# Side-chain changes in a minibinder against an HPr family phosphocarrier

The binder covered a mostly helical surface of its target, an HPr family phosphocarrier from Eubacteriales, where exposed leucines and an alanine lay beside a group of charged residues and a short stretch of loop. All structures and binding effects described here, however plausible, were computed rather than measured.

Target sequence: MVCQKVKIKNPAGLHLRPAGKLCDEAIKYKSKISFQRGTMITNVKSLLSVLAAGIKYNDEIEFVCEGEDEEEALAGIVLVIQNGLGE

Starting binder, 92 residues: MSEVFEKFMKKLRKLIKKVKKTLEKEGSDDSHIALRGAREIMDFVYDYVVNGVELSLPEKEKDVEVLQMVAEKYDPKHAEEMVRMAKKILGL

A model of the two together, with the target as the first chain:
């Protein structure tokens, strides 16, 4: 199990397009991929769940990856977020 | 199984077909995301109605929001009716 806190810098948060890009990266990996904010845990492989989380600009969320490729999954997730999720 | 649910699922399958056709022609990120969203809506609504899987209020609201965006773009003639059916099914 590996985890990392990441700040979301998309101006409108994780709305439809960046949420879709995040999901597209997440489904590449076999690991379970979730993020946490407070008591809320969100499955990153579900577009609707990511949208329902209501993540806004400057929100800090903790990604948790668990599985055979957990380190690769976390690195890939962090990279696409740092690259702006297509924005 | 309610008549509204059956009609909704039939219309949603048609919407998915329209989105797939556009994806095959354009290959755009927008059509890819729309297809994923529409398929997830089908799974969430099916699980809610058929398997009794509970959905949180934010999840129900996002189902309807994404449905509206996709239906307005890909099947505008039926979008309002589909949204109304989805709200009724989800108890909104």
């Amino acid at each position: 199990m590996v985890c990392q806190k990441v700040k979301i810098k998309n101006p409108a948060g994780l709305h439809l397009r960046p949420a879709g890009k995040l999901c597209d990266e997440a489904i590449k990996y076999k690991s379970k991929i979730s993020f946490q904010r407070g008591t809320m845990i969100t499955n990153v492989k579900s577009l609707l769940s990511v949208l329902a989380a209501g993540i806004k600009y400057n929100d800090e969320i903790e990604f948790v990856c668990e599985g055979e490729d957990e380190e690769e999954a976390l690195a890939g997730i962090v990279l696409v977020i740092q690259n702006g999720l297509g924005e | 199984m309610s008549e509204v649910f059956e009609k909704f699922m039939k219309k949603l399958r048609k919407l998915i077909k329209k989105v797939k056709k556009t994806l095959e022609k354009e290959g755009s990120d927008d059509s890819h995301i729309a297809l994923r969203g529409a398929r997830e809506i089908m799974d969430f609504v099916y699980d809610y109605v058929v398997n009794g899987v509970e959905l949180s209020l934010p999840e129900k609201e996002k189902d309807v929001e994404v449905l509206q965006m996709v239906a307005e773009k890909y099947d505008p003639k039926h979008a309002e009716e589909m949204v109304r059916m989805a709200k009724k099914i989800l108890g909104l």

In the binder's second helix, Asp29, Asp30 and Arg36 formed salt bridges with target Lys21, Arg17 and Asp24, respectively, and Glu40 hydrogen bonded to the target segment from Ser46 to Leu48. The third helix lay against target Leu16, Leu48, Leu51 and Ala52. Each step changed the best design so far, called the reference, and was compared with it.

Step 1. Introduced into the binder, K62A improved the predicted affinity. In the third helix, Lys62 had rested against target Leu51 and Ala52. Ala62 kept only the Ala52 contact, and binder Glu59 now reached that residue too. A small, uncharged side chain probably let the helix settle against this nonpolar patch. The variant became the reference.

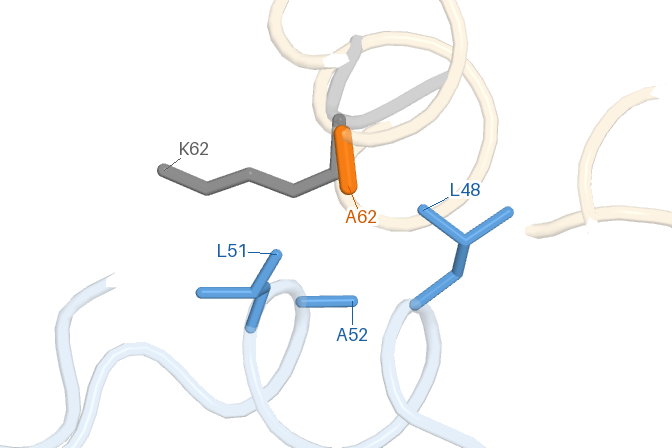
K62A beside target Leu48, Leu51 and Ala52, with the old side chain in gray, the new one in orange and target residues in blue. Throughout, dashed lines are the polar contacts of just the one model drawn; the text counts only contacts that most of the models share.

Step 2. Against the target, the variant with D63I and M69I was predicted to perform far worse than the reference. Both changes lay in the third helix, where Asp63 had grazed target Leu48 and Met69 had leaned on target Leu16. No reliable bound arrangement emerged, and this step alone could not divide the loss between the changes. Neither was kept.

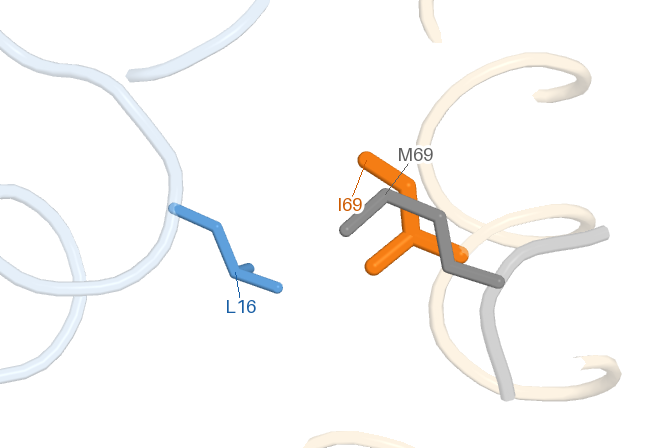
M69I near target Leu16, with the variant overlaid on the reference pose.

Step 3. As far as modelled binding went, D63I alone was highly detrimental. The binder again could not be placed with confidence, so this change was enough to produce a loss like that of step 2. The slight contact between Asp63 and target Leu48 did not explain so large an effect. The reference kept its aspartate.

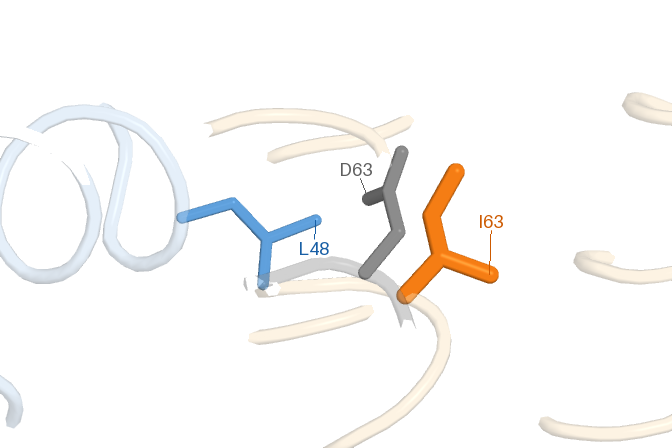
D63I near target Leu48, with the variant overlaid on the reference pose.

Step 4. With E40P and E59R in place, predicted binding fell steeply. Glu40 had hydrogen bonded to target Ser46 and to the backbone of target Leu47 and Leu48, while Glu59 had touched target Ala52. The variant had no dependable pose. Proline cannot replace those hydrogen bonds and tends to distort a helix, and arginine may have suited the nonpolar patch poorly, but their effects were not separated. Both were discarded.

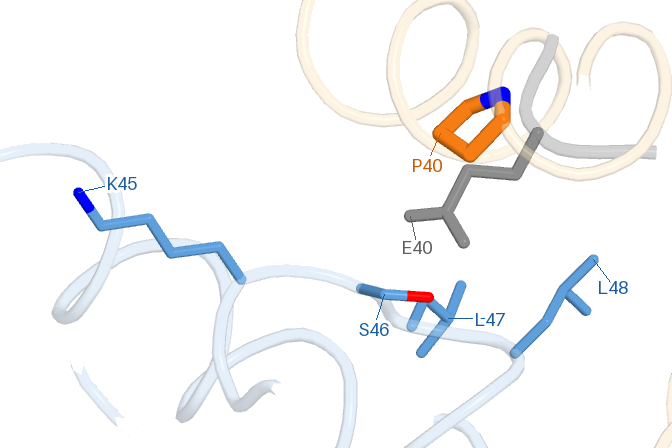
E40P overlaid on the reference pose, with target Lys45, Ser46, Leu47 and Leu48.

Step 5. When P58Y was made, recognition of the target was predicted to deteriorate. Tyrosine met target Ala52 from the third helix, as proline had, but the neighboring binder residue Glu59 lost its contact with that alanine. The bulky ring may have kept this part of the helix from sitting as closely. Pro58 was retained.

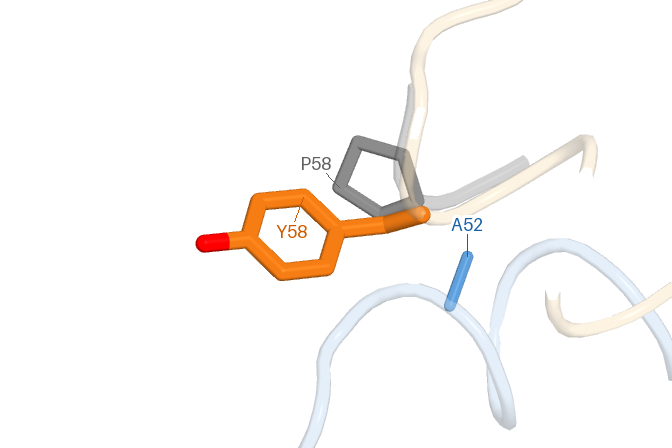
P58Y beside target Ala52.

Step 6. Introduced together, I33Y and F44Y severely compromised the computed affinity. In the second helix, Ile33 had lain against target Leu16 and Gly20. Tyr33 kept those contacts, extended to target Arg17 and Lys21, and hydrogen bonded to target Asp24. Tyr44 preserved the phenylalanine's contact with target Leu48 and added hydrogen bonds to target Ser46 and Ser49, while binder Glu59 left target Ala52. Added contacts thus did not mean a better design, perhaps because the larger side chains shifted the binder's seating. The reference was unchanged.

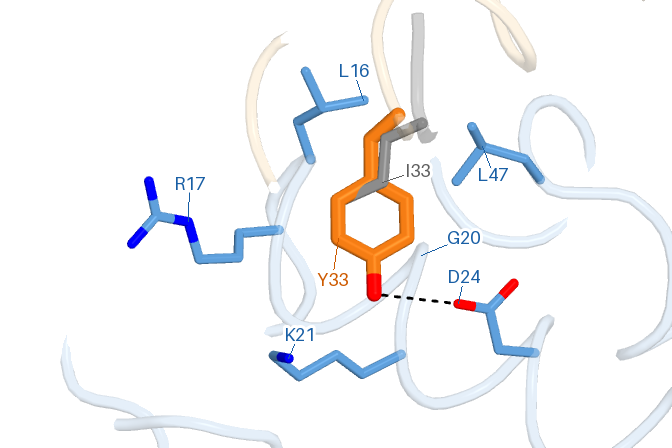
I33Y among target Leu16, Arg17, Gly20, Lys21, Asp24 and Leu47.

Step 7. The variant carrying R36K and E40A performed far worse than the reference in the predictions. Arg36 had paired with target Asp24 while lying against target Cys23 and Leu47, and Glu40 had engaged target Ser46 through Leu48. No trustworthy complex was obtained. Lysine retains the charge but lacks arginine's broad hydrogen bonding group, and alanine has no carboxylate to offer the target backbone, so either change could have mattered. Neither was carried forward.

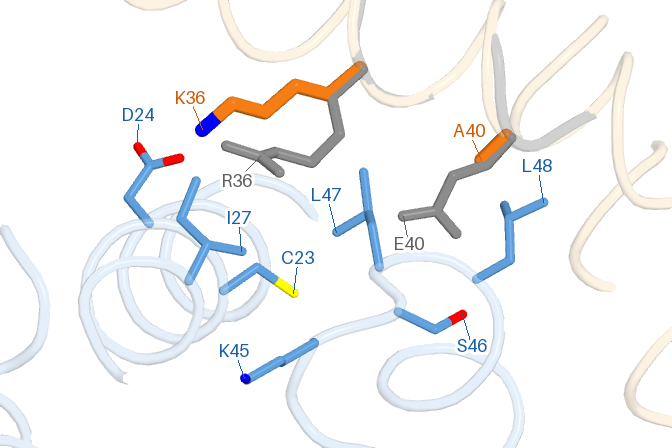
R36K and E40A overlaid on the reference pose, with target residues including Cys23, Asp24, Ser46, Leu47 and Leu48.

Step 8. For predicted binding, the combination of P58Q and D63L was strongly detrimental. Pro58 had contacted target Ala52 and Asp63 had skimmed target Leu48, but the variant's placement was too uncertain to assign new contacts. The result resembled that of D63I, although the glutamine might also have contributed. The pair was dropped.

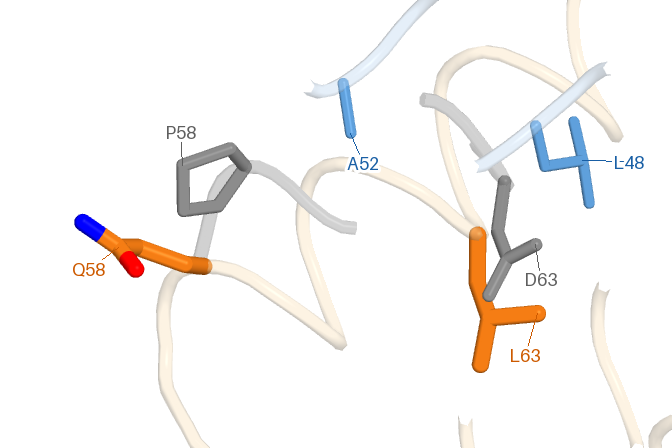
P58Q and D63L overlaid on the reference pose, with target Leu48 and Ala52.

Step 9. With F44S and D63V in place, modelled binding stayed about level. The two binder positions traded roles at target Leu48: Ser44 gave up most of the phenylalanine's contact, whereas Val63 pressed against a residue that aspartate had only brushed. Binder Glu59 lost its contact with target Ala52. A gain may have offset a loss, or removing the ring may have made room for valine. Position 63 could therefore accept a nonpolar residue in at least this setting, but the reference was not replaced.

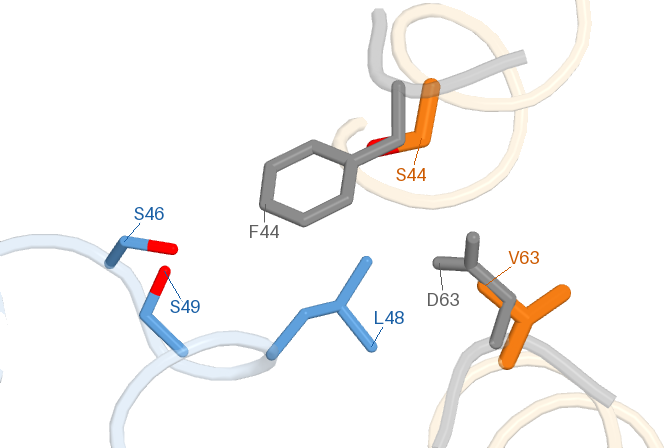
F44S and D63V around target Ser46, Leu48 and Ser49.

Step 10. Once R36K and D63M were made, computed recognition of the target deteriorated sharply. Without a credible pose, it was unclear whether lysine could preserve the salt bridge from Arg36 to target Asp24, or how methionine would meet target Leu48. As in step 7, R36K came with a second change, so its own cost remained unknown. Both changes were set aside.

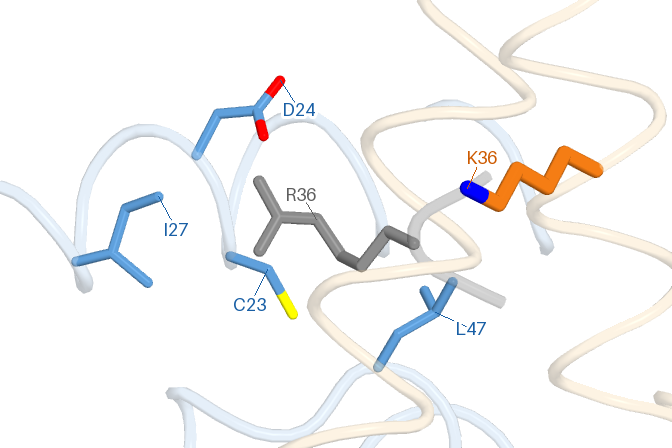
R36K overlaid on the reference pose, with target Cys23, Asp24, Ile27 and Leu47.

Step 11. Introduced into the third helix, E59L and M69L gave an improved predicted affinity. Glu59 had reached only target Ala52, whereas Leu59 lay against both Leu48 and Ala52. Leu69 retained little of the methionine's contact with target Leu16. Replacing a charge with a hydrocarbon side chain over a nonpolar surface was the likelier source of the gain, though neither change was tried alone. Both entered the reference, joining K62A.

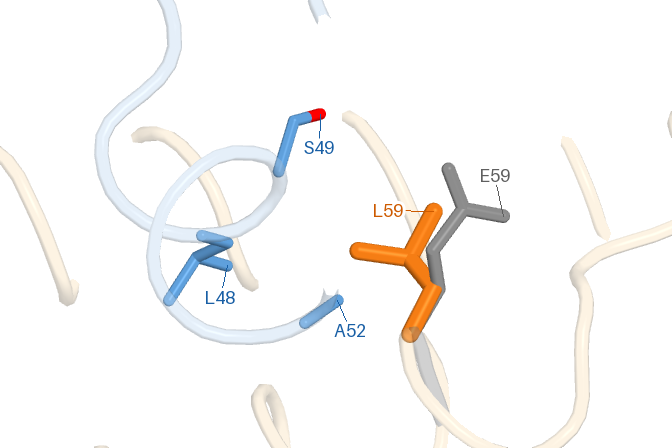
E59L beside target Leu48, Ser49 and Ala52.

Step 12. Against the target, the L59K variant was expected to perform far worse than the reference. Leu59 had covered target Leu48 and Ala52, and with lysine there the binder found no well-defined position. This single change suggested that the patch disfavored a positive charge at position 59, in keeping with the arginine variant of step 4. Leu59 stayed.

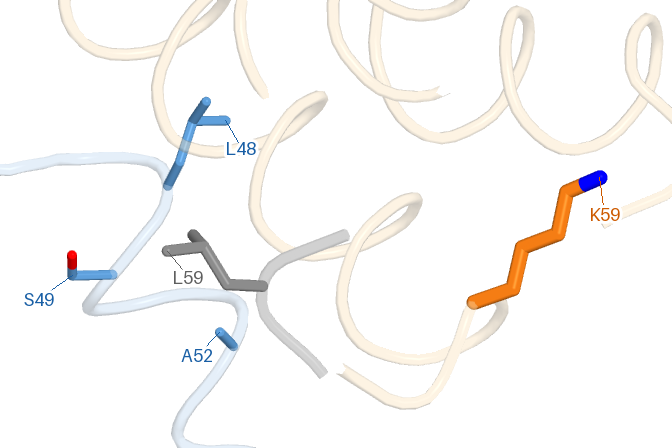
L59K overlaid on the reference pose, with target Leu48, Ser49 and Ala52.

Step 13. In terms of computed binding, R36V with P58V was highly detrimental. Arg36 had engaged target Cys23, Asp24 and Leu47, and Pro58 had met target Ala52. The new contacts could not be assigned reliably. Valine has neither the reach nor the charge for the arginine's salt bridge, which offered a plausible cause, although a cost from replacing the proline could not be excluded. The reference stood.

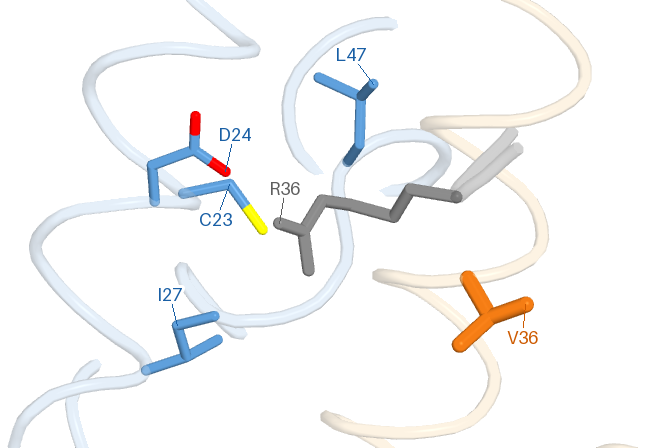
R36V with target Cys23, Asp24, Ile27 and Leu47.

Step 14. With H32R and L69I in place, predicted binding rose. His32, in the second helix, had no stable target contact in the reference, and Arg32 only brushed target Asp24. Ile69 restored close contact with target Leu16, and binder Asp29 came to rest against target Lys21. A better nonpolar fit at Leu16 and a positive charge near Asp24 could each have helped. The variant, with both changes, became the reference.

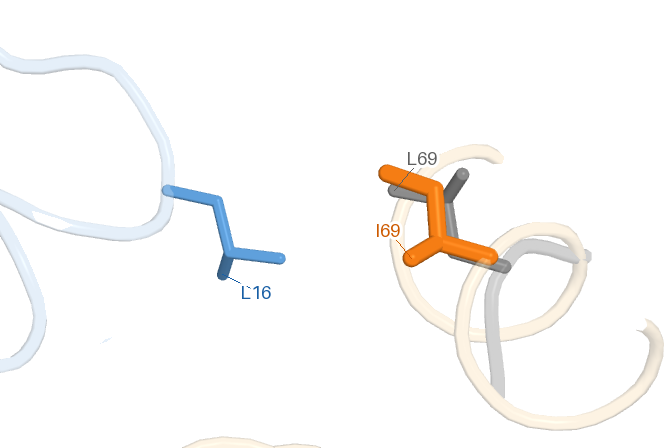
L69I beside target Leu16.

Step 15. When A62L was made, modelled recognition of the target deteriorated greatly. Leu62 reached target Leu51 as well as the Ala52 that alanine had touched, but binder Pro58 and Leu59 both lost their contacts with Ala52. Together with step 1, this suggested that a long side chain at position 62 propped its neighbors away from the target. Ala62 was kept.

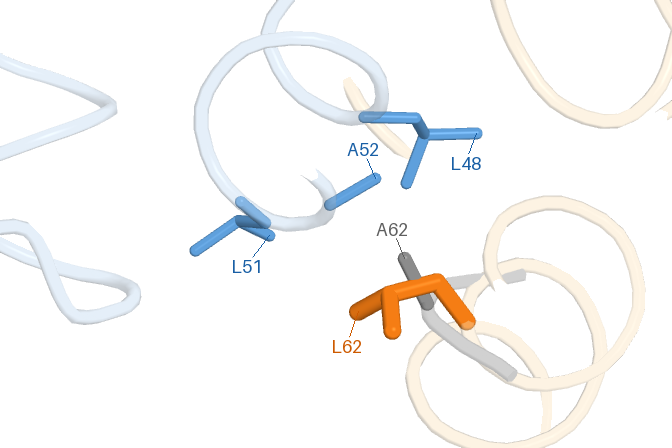
A62L beside target Leu48, Leu51 and Ala52.

Step 16. Introduced into the second helix, R32Y and I33W left the predicted affinity badly compromised. Tyr32 lost the arginine's light contact with target Asp24. Ile33 had fitted against target Leu16, Arg17 and Gly20, whereas Trp33 merely grazed target Leu47. Binder Asp29 no longer rested on target Lys21, and the salt bridge from binder Asp30 to target Arg17 disappeared. As in step 6, a large ring at position 33 seemed a poor fit, though neither step isolated it. The changes were rejected.

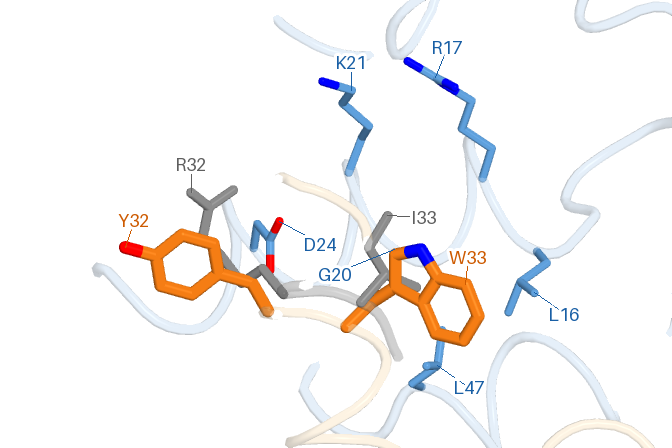
R32Y and I33W among target Leu16, Arg17, Gly20, Lys21, Asp24 and Leu47.

Step 17. The variant with R36Y and D63Y was computed to perform far worse than the reference. Tyr36 still met target Leu47 and hydrogen bonded to the backbone of target Lys45, but lacked the arginine's contact with target Cys23 and its salt bridge to Asp24. Tyr63, like aspartate, hardly reached target Leu48, and binder Glu40 no longer nestled against target Leu47. The lost charge pair probably contributed, though Tyr63 may also have done so. Neither change was adopted.

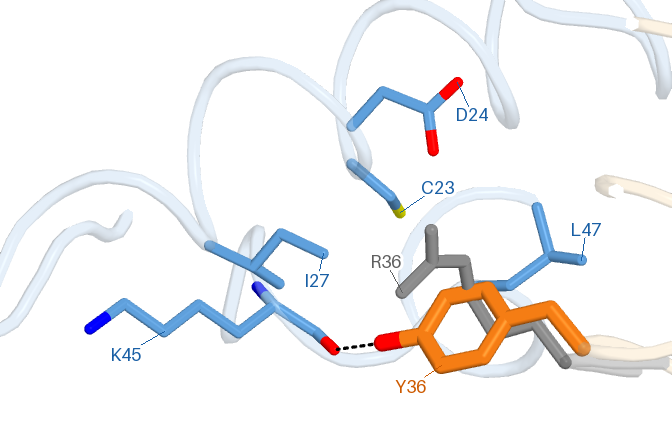
R36Y among target Cys23, Asp24, Ile27, Lys45 and Leu47.

The best design overall was that of step 14, which carried H32R, E59L, K62A and M69I relative to the start. It was predicted to bind far better than the starting design, and its interface was modelled with confidence.

Final binder: MSEVFEKFMKKLRKLIKKVKKTLEKEGSDDSRIALRGAREIMDFVYDYVVNGVELSLPLKEADVEVLQIVAEKYDPKHAEEMVRMAKKILGL

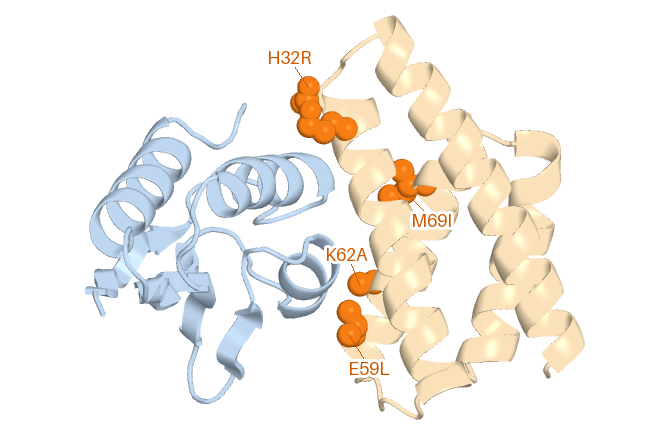
The whole final complex, with the target in pale blue, the binder in pale orange and side chains that differ from the start as orange spheres.

The predictions favored a binder that met this target with a largely charged second helix and a nonpolar face on the third. In the second helix, Asp29, Asp30 and Arg36 paired with target Lys21, Arg17 and Asp24, and the carboxylate of Glu40 held target Ser46 and the adjoining backbone. Binder Ile33 and Phe44 supplied nonpolar contact with target Leu16 and Leu48, respectively. In the third helix, the favored side chains were compact ones at positions 58 and 62 against target Ala52, and aliphatic ones elsewhere: Leu59 and Val66 on target Leu48, and Ile69 on target Leu16.

On the evidence of single changes, the predictions disfavored long side chains at binder position 62, tyrosine at 58, lysine at 59 and isoleucine at 63. Aspartate was the safest choice at 63, where valine was tolerated alongside F44S. Paired changes argued, less directly, against large rings at 33 and against replacing Arg36 or Glu40. Overall, the predictions favored side chains that fitted the target without costing their neighbors contact.